# Antibody replacements on the helical face of YmgB/AriR

An arginine projects from a helix of YmgB/AriR, a biofilm development protein from Serratia, and meets an unlikely neighbour: another arginine, supplied by the light chain of an antibody Fv. Around this pair of positive charges lies a mostly helical site that mixes charged, polar and hydrophobic side chains. Every structure and outcome here is computed, with no affinity measurement behind it.

Target: MIDYSLYGLDNKDVELYREQIYNLVGKSVVQVLSSSKPITKQNILAYLIKEVERQPEDYCQKLHRAAIEVIGVSGR

Starting design: VH: QVQLQESGPGLVKPSQTLSLTCSFSGFSLTDILVGVGWIRQPSGKGLEWLAHIFGTGTIRYNPSLKSRLTISKDTSKNQVSLKITSVTAADTAVYFCAHMTFLPSGERYWGQGTLVTVSS VL: DIQMTQSTSSLSASVGDRVTITCRASQSVSNRLNWYQQKPGKAVKLLIYFASYLQSGVPSRFSGSGSGTDYTLTISSLQQEDFATYFCQQDNRYPWTFGQGTKLEIK

Predicted starting complex, target first:
Amino acid sequence: MIDYSLYGLDNKDVELYREQIYNLVGKSVVQVLSSSKPITKQNILAYLIKEVERQPEDYCQKLHRAAIEVIGVSGR
Amino acid sequence: QVQLQESGPGLVKPSQTLSLTCSFSGFSLTDILVGVGWIRQPSGKGLEWLAHIFGTGTIRYNPSLKSRLTISKDTSKNQVSLKITSVTAADTAVYFCAHMTFLPSGERYWGQGTLVTVSS
Amino acid sequence: DIQMTQSTSSLSASVGDRVTITCRASQSVSNRLNWYQQKPGKAVKLLIYFASYLQSGVPSRFSGSGSGTDYTLTISSLQQEDFATYFCQQDNRYPWTFGQGTKLEIK
């Protein structure tokens, strides 16, 4: 289970964050494909890590960091 | 247990390239969210983050030094290297390598540090 | 760059004292604030991560608090082995930056 408080997010809002994280992952897949790269855990994570730094808003940064954990710990 | 050890030349002449190696055990860069970073501390001064590299291959440099820094990894040898070109006396410092992770709850461990002196 | 300021460079205290070390960021670091302990000749040790979470193996007399730009490290009952230099560090935005350190000395 992800502790969203470690990202400055409220654990009571898990369902909202899940929906937004799935959306970010979907966008990452499209971006990885557009770069002619295979869809792998490594390529998705590399994209998301770069996207954290591009986020102008604190909330969006927090969501991207949480998405990195979701993908990074999935499948071990 | 995670262990890191720095090795370097001890003494480097001005304008030369400083090469450092971090050898580590207890983790591997096949864990793509794990990384190794370099931090330095001039005598009697504060800590300055220099660069890091993660198992994903993601690299970051301190912008103030970016043009002079090159970090690389050798995953099979459990080593990370840092090069600093065109050194001056301002680069005299103790250099540390450190284990790190993208996860907020991840442990971080540092090596003991290695002194590098830039002198003619 | 986010500047990290520890307003006190040196602190004198006695064993058993409660000690508080402060750290201020030039802009919000959203609790991505770590505390480290440094002793001469020894590896730097992580004490606190994400402002208030205790690293494994660190005694419970250490605690962290704060948010936004203002953070504190507290040692509830100072021990002989706690005389060291303490650094805060932010990892919210690159470049990652450290405070200049607070040296805790025996009184």

The prefixes H: and L: mark the antibody's heavy and light chains, and residues without a prefix belong to the target. Numbering is sequential along each chain. Each design makes one replacement in the running best, which at first is the starting design.

## 1. What does N to R at position L:92 do?

Result: The replacement is predicted to weaken binding and is dropped.

L:N92, in CDR-L3, hydrogen bonds to the target's arginine, R65, through both backbone and side chain. With arginine at L:92, the complex cannot be modelled with confidence. An extra positive charge near R65 and its neighbour L:R32 may be hard to accommodate.

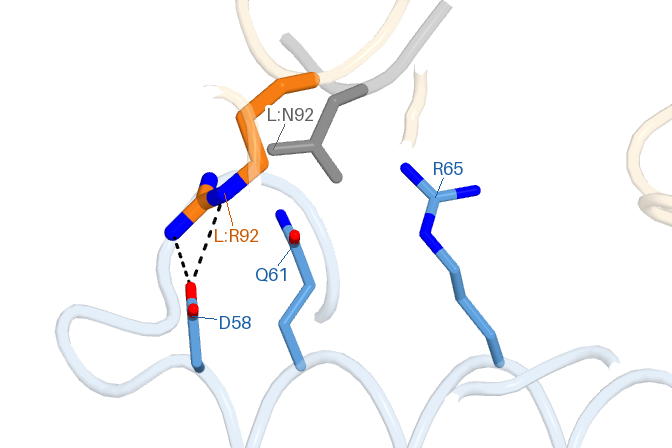
N to R at position L:92, with the old side chain in gray, the new one in orange, and target residues D58, Q61 and R65 in blue. The close-ups each come from a single predicted structure, whose polar contacts are dashed; the text goes by what most predictions agree on, which may be fewer bonds.

## 2. How does R to E at position L:32 fare?

Result: It comes out behind in the prediction, so L:R32 stays.

This CDR-L1 arginine rests against R65 despite their like charges. Glutamate could in principle form a salt bridge there, yet no reliable arrangement emerges. Arginines can stack their flat guanidinium groups, so the packing may be worth more than the repulsion costs.

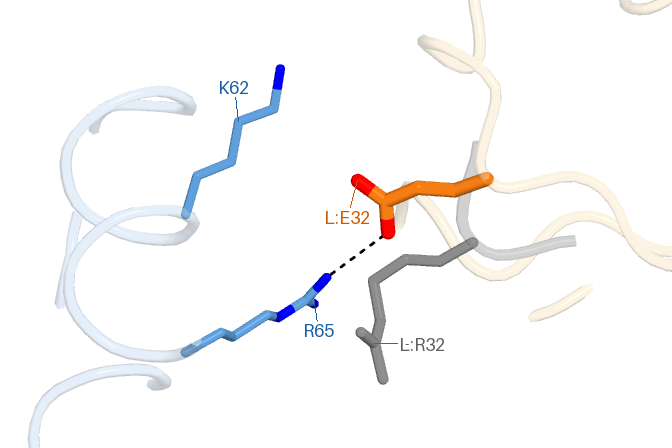
R to E at position L:32, with target residues K62 and R65.

## 3. What follows from Y to F at position L:94?

Result: The design is about level by the score, and tyrosine is retained.

L:Y94 in CDR-L3 lies against E53. Phenylalanine, lacking the hydroxyl, only grazes it, and the side-chain hydrogen bond from L:N92 to R65 also disappears. Neither contact seems decisive here.

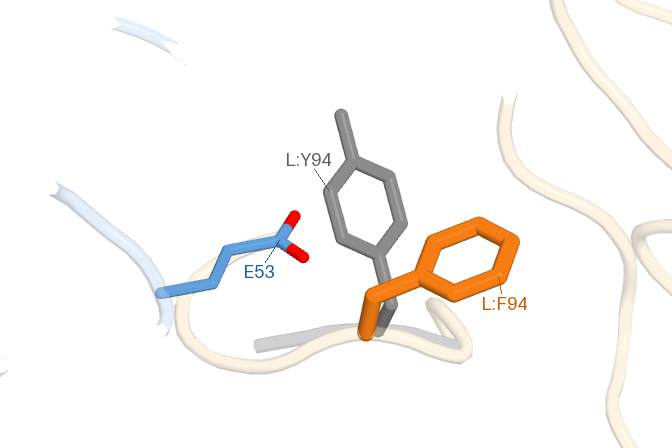
Y to F at position L:94, with target residue E53.

## 4. What happens with L to F at position H:103?

Result: This replacement is expected to hurt and is set aside.

H:L103 in CDR-H3 packs against E69, whereas the phenylalanine design has no dependable placement on the target. A larger, rigid ring may not fit where the branched leucine does.

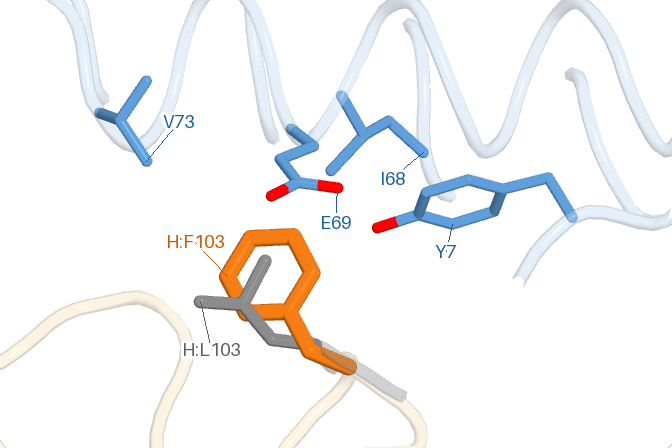
L to F at position H:103, with target residues Y7, I68, E69 and V73.

## 5. How does N to S at position L:92 compare?

Result: It is inferior by the score, and the running best stands.

Asparagine's hydrogen bonds to R65 give way to a complex too uncertain to interpret. Serine is small and neutral, so charge alone cannot explain both setbacks at this position. Reach and shape probably matter too.

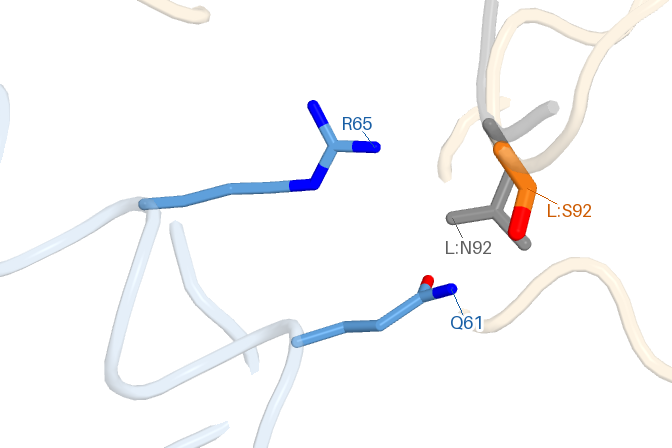
N to S at position L:92, with target residues Q61 and R65.

## 6. What is the effect of D to L at position L:91?

Result: Binding is predicted to weaken, so aspartate remains.

L:D91 in CDR-L3 only brushes R65, yet with leucine the model finds no convincing way to seat the antibody. So light a contact does not explain the outcome. The aspartate might support the loop or offset nearby positive charge.

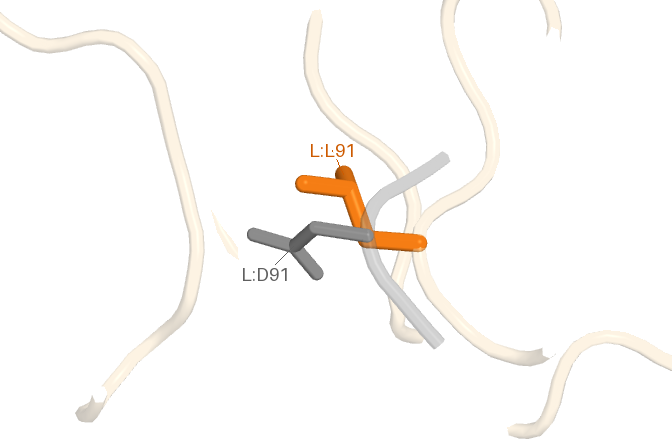
D to L at position L:91, with no target residue close enough to be drawn.

## 7. Where does R to H at position H:60 lead?

Result: The prediction is roughly a tie, and H:R60 stays.

This CDR-H2 arginine packs against E53 and forms a salt bridge with it. The shorter, mostly neutral histidine gives up both contacts and just reaches I49. Meanwhile H:T58 meets K50, and L:R93 hydrogen bonds to the Q55 backbone, which may make up the difference.

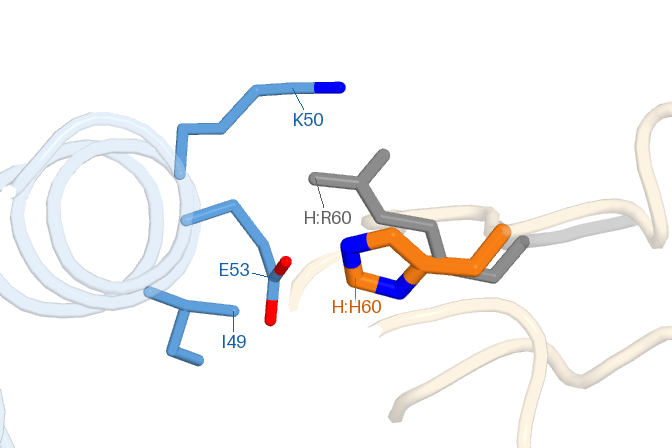
R to H at position H:60, with target residues I49, K50 and E53.

## 8. What does T to A at position H:56 change?

Result: Predicted binding is about the same, and threonine is kept.

This CDR-H2 residue hydrogen bonds to Q42 through its backbone, so alanine can make the same bond, which likely explains the tolerance. Elsewhere, H:F102 gains contact with V52, while L:N92 loses its side-chain bond to R65.

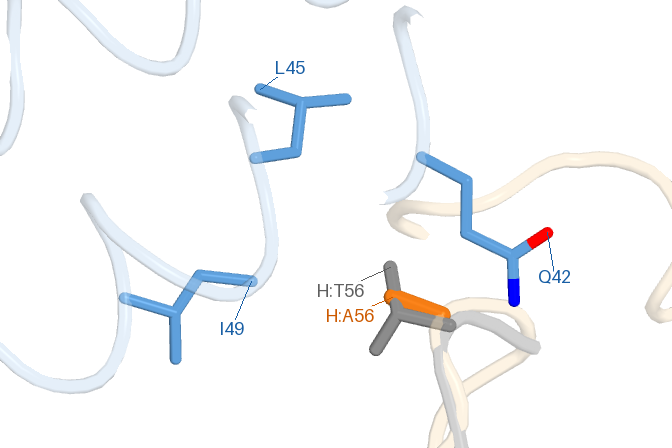
T to A at position H:56, with target residues Q42, L45 and I49.

## 9. How does F to V at position H:102 turn out?

Result: It is expected neither to help nor to hurt, leaving the running best unchanged.

H:F102 in CDR-H3 sits against I49. Valine keeps that contact and also meets I68. These hydrophobic target residues apparently accept a small branched partner as readily as an aromatic ring.

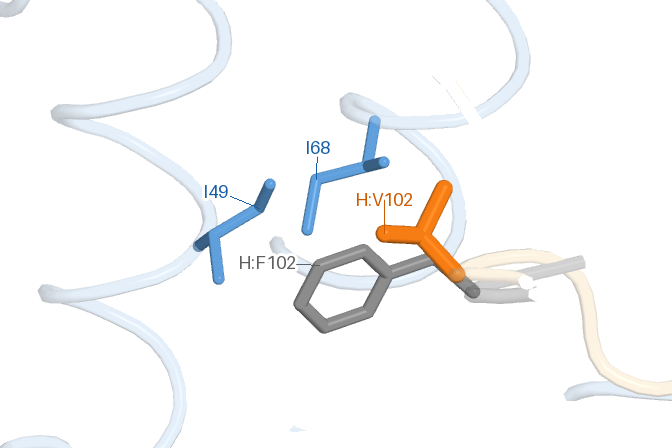
F to V at position H:102, with target residues I49 and I68.

## 10. What comes of I to L at position H:32?

Result: The design comes out ahead in the prediction and becomes the running best.

In CDR-H1, both isomers nestle against K41, Q42 and L45. The new contacts appear on the light chain, where the L:N92 backbone hydrogen bonds to Q61 and L:R93 bonds to the Q55 backbone. Leucine branches one carbon farther from the backbone, which may let the whole Fv settle a little differently.

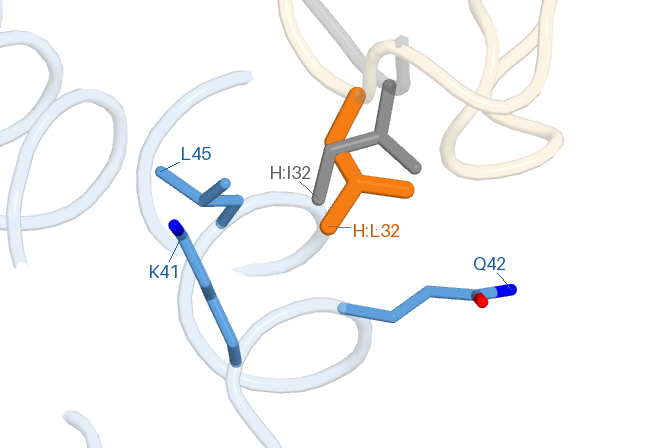
I to L at position H:32, with target residues K41, Q42 and L45.

## 11. How does N to W at position L:92 fare?

Result: By the score it roughly matches the running best, and it is not adopted.

With H:L32 in place, L:N92 makes backbone hydrogen bonds to Q61 and R65. Tryptophan keeps the latter and spreads across D58, Q61 and K62. H:T56 also meets L45, and L:R93 forms a salt bridge with D58. The broader contact brings no clear predicted gain.

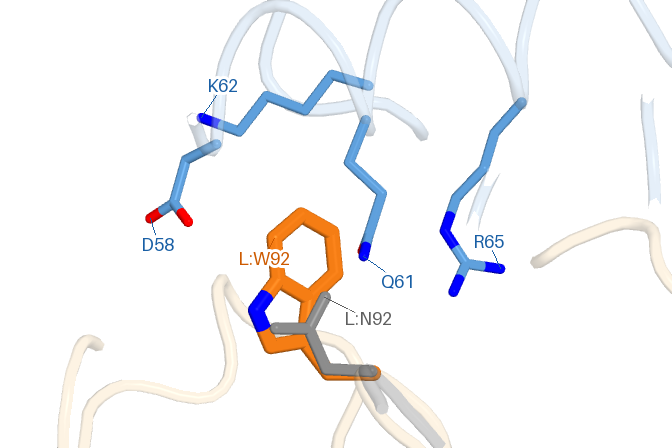
N to W at position L:92, with target residues D58, Q61, K62 and R65.

## 12. What does N to Y at position L:92 do?

Result: It is predicted to strengthen binding, and L:Y92 joins H:L32 in the running best.

Tyrosine preserves both of asparagine's backbone bonds, leans on Q61 and adds a hydrogen bond to D58. The L:D91 backbone now bonds to R65, and H:T56 contacts L45. Since tryptophan also supplies a ring, tyrosine's advantage may lie in carrying a hydroxyl to just where D58 can accept a bond.

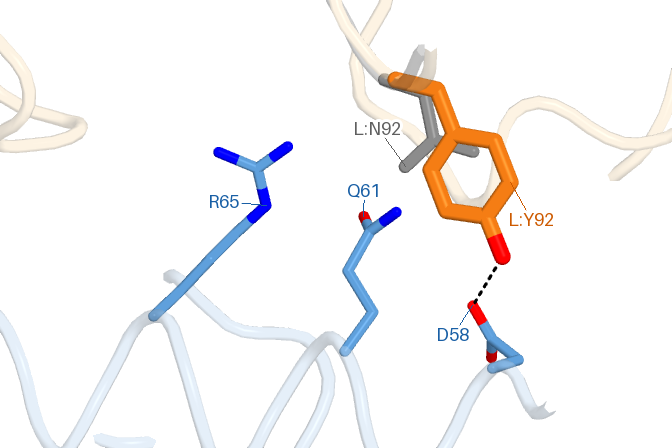
N to Y at position L:92, with target residues D58, Q61 and R65.

## 13. What happens with T to N at position H:58?

Result: This design is superior by the score, so H:N58 is carried forward too.

Threonine at this CDR-H2 position rests on I49. Asparagine keeps that contact, packs against A46 and hydrogen bonds to the A46 backbone. Its amide extends farther than threonine's hydroxyl, plausibly bringing that backbone within reach. L:F50 also picks up contact with G8.

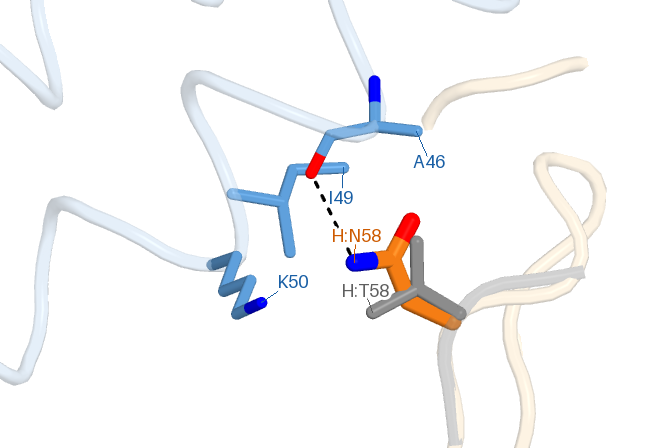
T to N at position H:58, with target residues A46, I49 and K50.

## 14. How does Y to R at position L:92 compare?

Result: Arginine comes out behind in the prediction, and tyrosine stays.

Arginine still lies against Q61 and replaces the hydrogen bond to D58 with a salt bridge. However, the backbone bond to Q61 goes, as do the bonds from L:D91 to R65 and from L:R93 to Q55. The charge pair seems not to repay this disruption along CDR-L3.

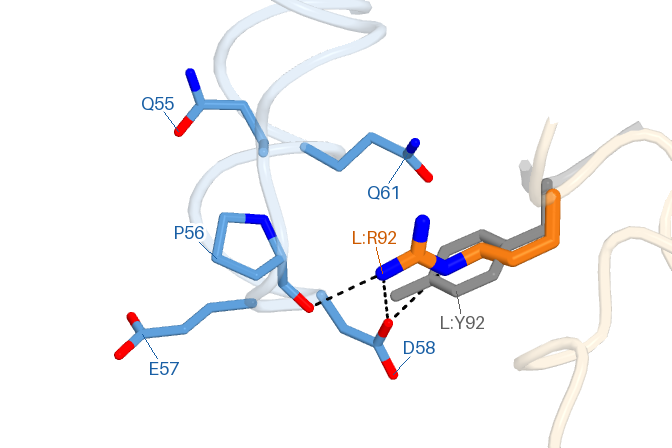
Y to R at position L:92, with target residues Q55, P56, E57, D58 and Q61.

## 15. What follows from F to I at position H:102?

Result: Little change in binding is predicted, and phenylalanine remains.

H:F102 now touches I49, V52 and I68, and isoleucine keeps all but V52. The L:Y92 backbone bond switches from Q61 to R65, while H:L33 loses contact with L45 and L:D91 loses its bond to R65. As with valine, hydrophobic character seems to matter more than exact shape.

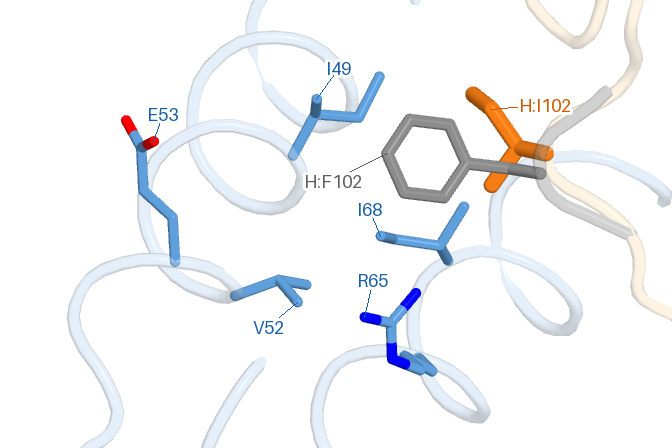
F to I at position H:102, with target residues I49, V52, E53, R65 and I68.

## 16. What is the effect of R to A at position L:32?

Result: The replacement is expected to hurt badly and is discarded.

Alanine removes the like charge beside R65, but also the packing, and makes no lasting target contact. L:F50 loses Y7 and G8, and L:D91 loses its backbone bond to R65, although H:L33 gains I68. Together with the glutamate design, this suggests that the long arginine helps hold the light chain against the target.

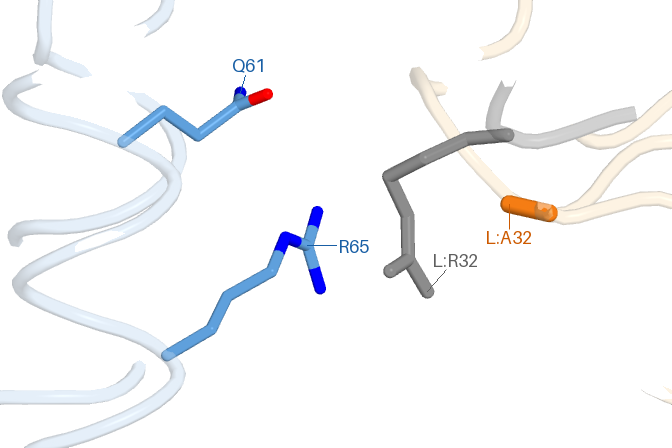
R to A at position L:32, with target residues Q61 and R65.

## The overall best design

Design 13 is the overall best, combining I to L at position H:32, N to Y at position L:92 and T to N at position H:58. It comes out far ahead of the start in the prediction, though its interface is modelled with only moderate confidence.

Final design: VH: QVQLQESGPGLVKPSQTLSLTCSFSGFSLTDLLVGVGWIRQPSGKGLEWLAHIFGTGNIRYNPSLKSRLTISKDTSKNQVSLKITSVTAADTAVYFCAHMTFLPSGERYWGQGTLVTVSS VL: DIQMTQSTSSLSASVGDRVTITCRASQSVSNRLNWYQQKPGKAVKLLIYFASYLQSGVPSRFSGSGSGTDYTLTISSLQQEDFATYFCQQDYRYPWTFGQGTKLEIK

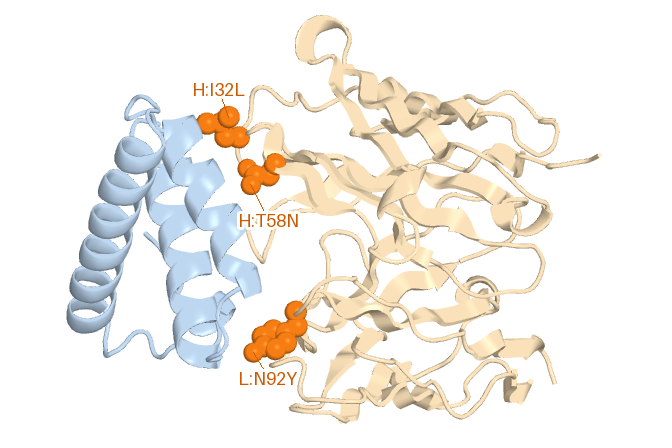
The whole final complex, with the target in pale blue, the binder in pale orange and the side chains that differ from the start as orange spheres.

## What this target wants from a binder

On the heavy chain, the predictions favor hydrophobic side chains along the target's helices: leucine at H:32 against K41, Q42 and L45, and leucine at H:103 against E69. At H:102, phenylalanine, valine and isoleucine all serve beside I49 and I68. Asparagine is preferred at H:58, where it reaches the A46 backbone. H:56 tolerates alanine, and H:60 tolerates histidine.

On the light chain, they favor tyrosine at L:92 to link D58 and Q61, aspartate at L:91, and arginine at L:32 packed against R65.

They argue against glutamate or alanine at L:32, arginine or serine at L:92, leucine at L:91 and phenylalanine at H:103. Around R65, preserving packing and backbone hydrogen bonds appears to be a better guide than simply pairing opposite charges.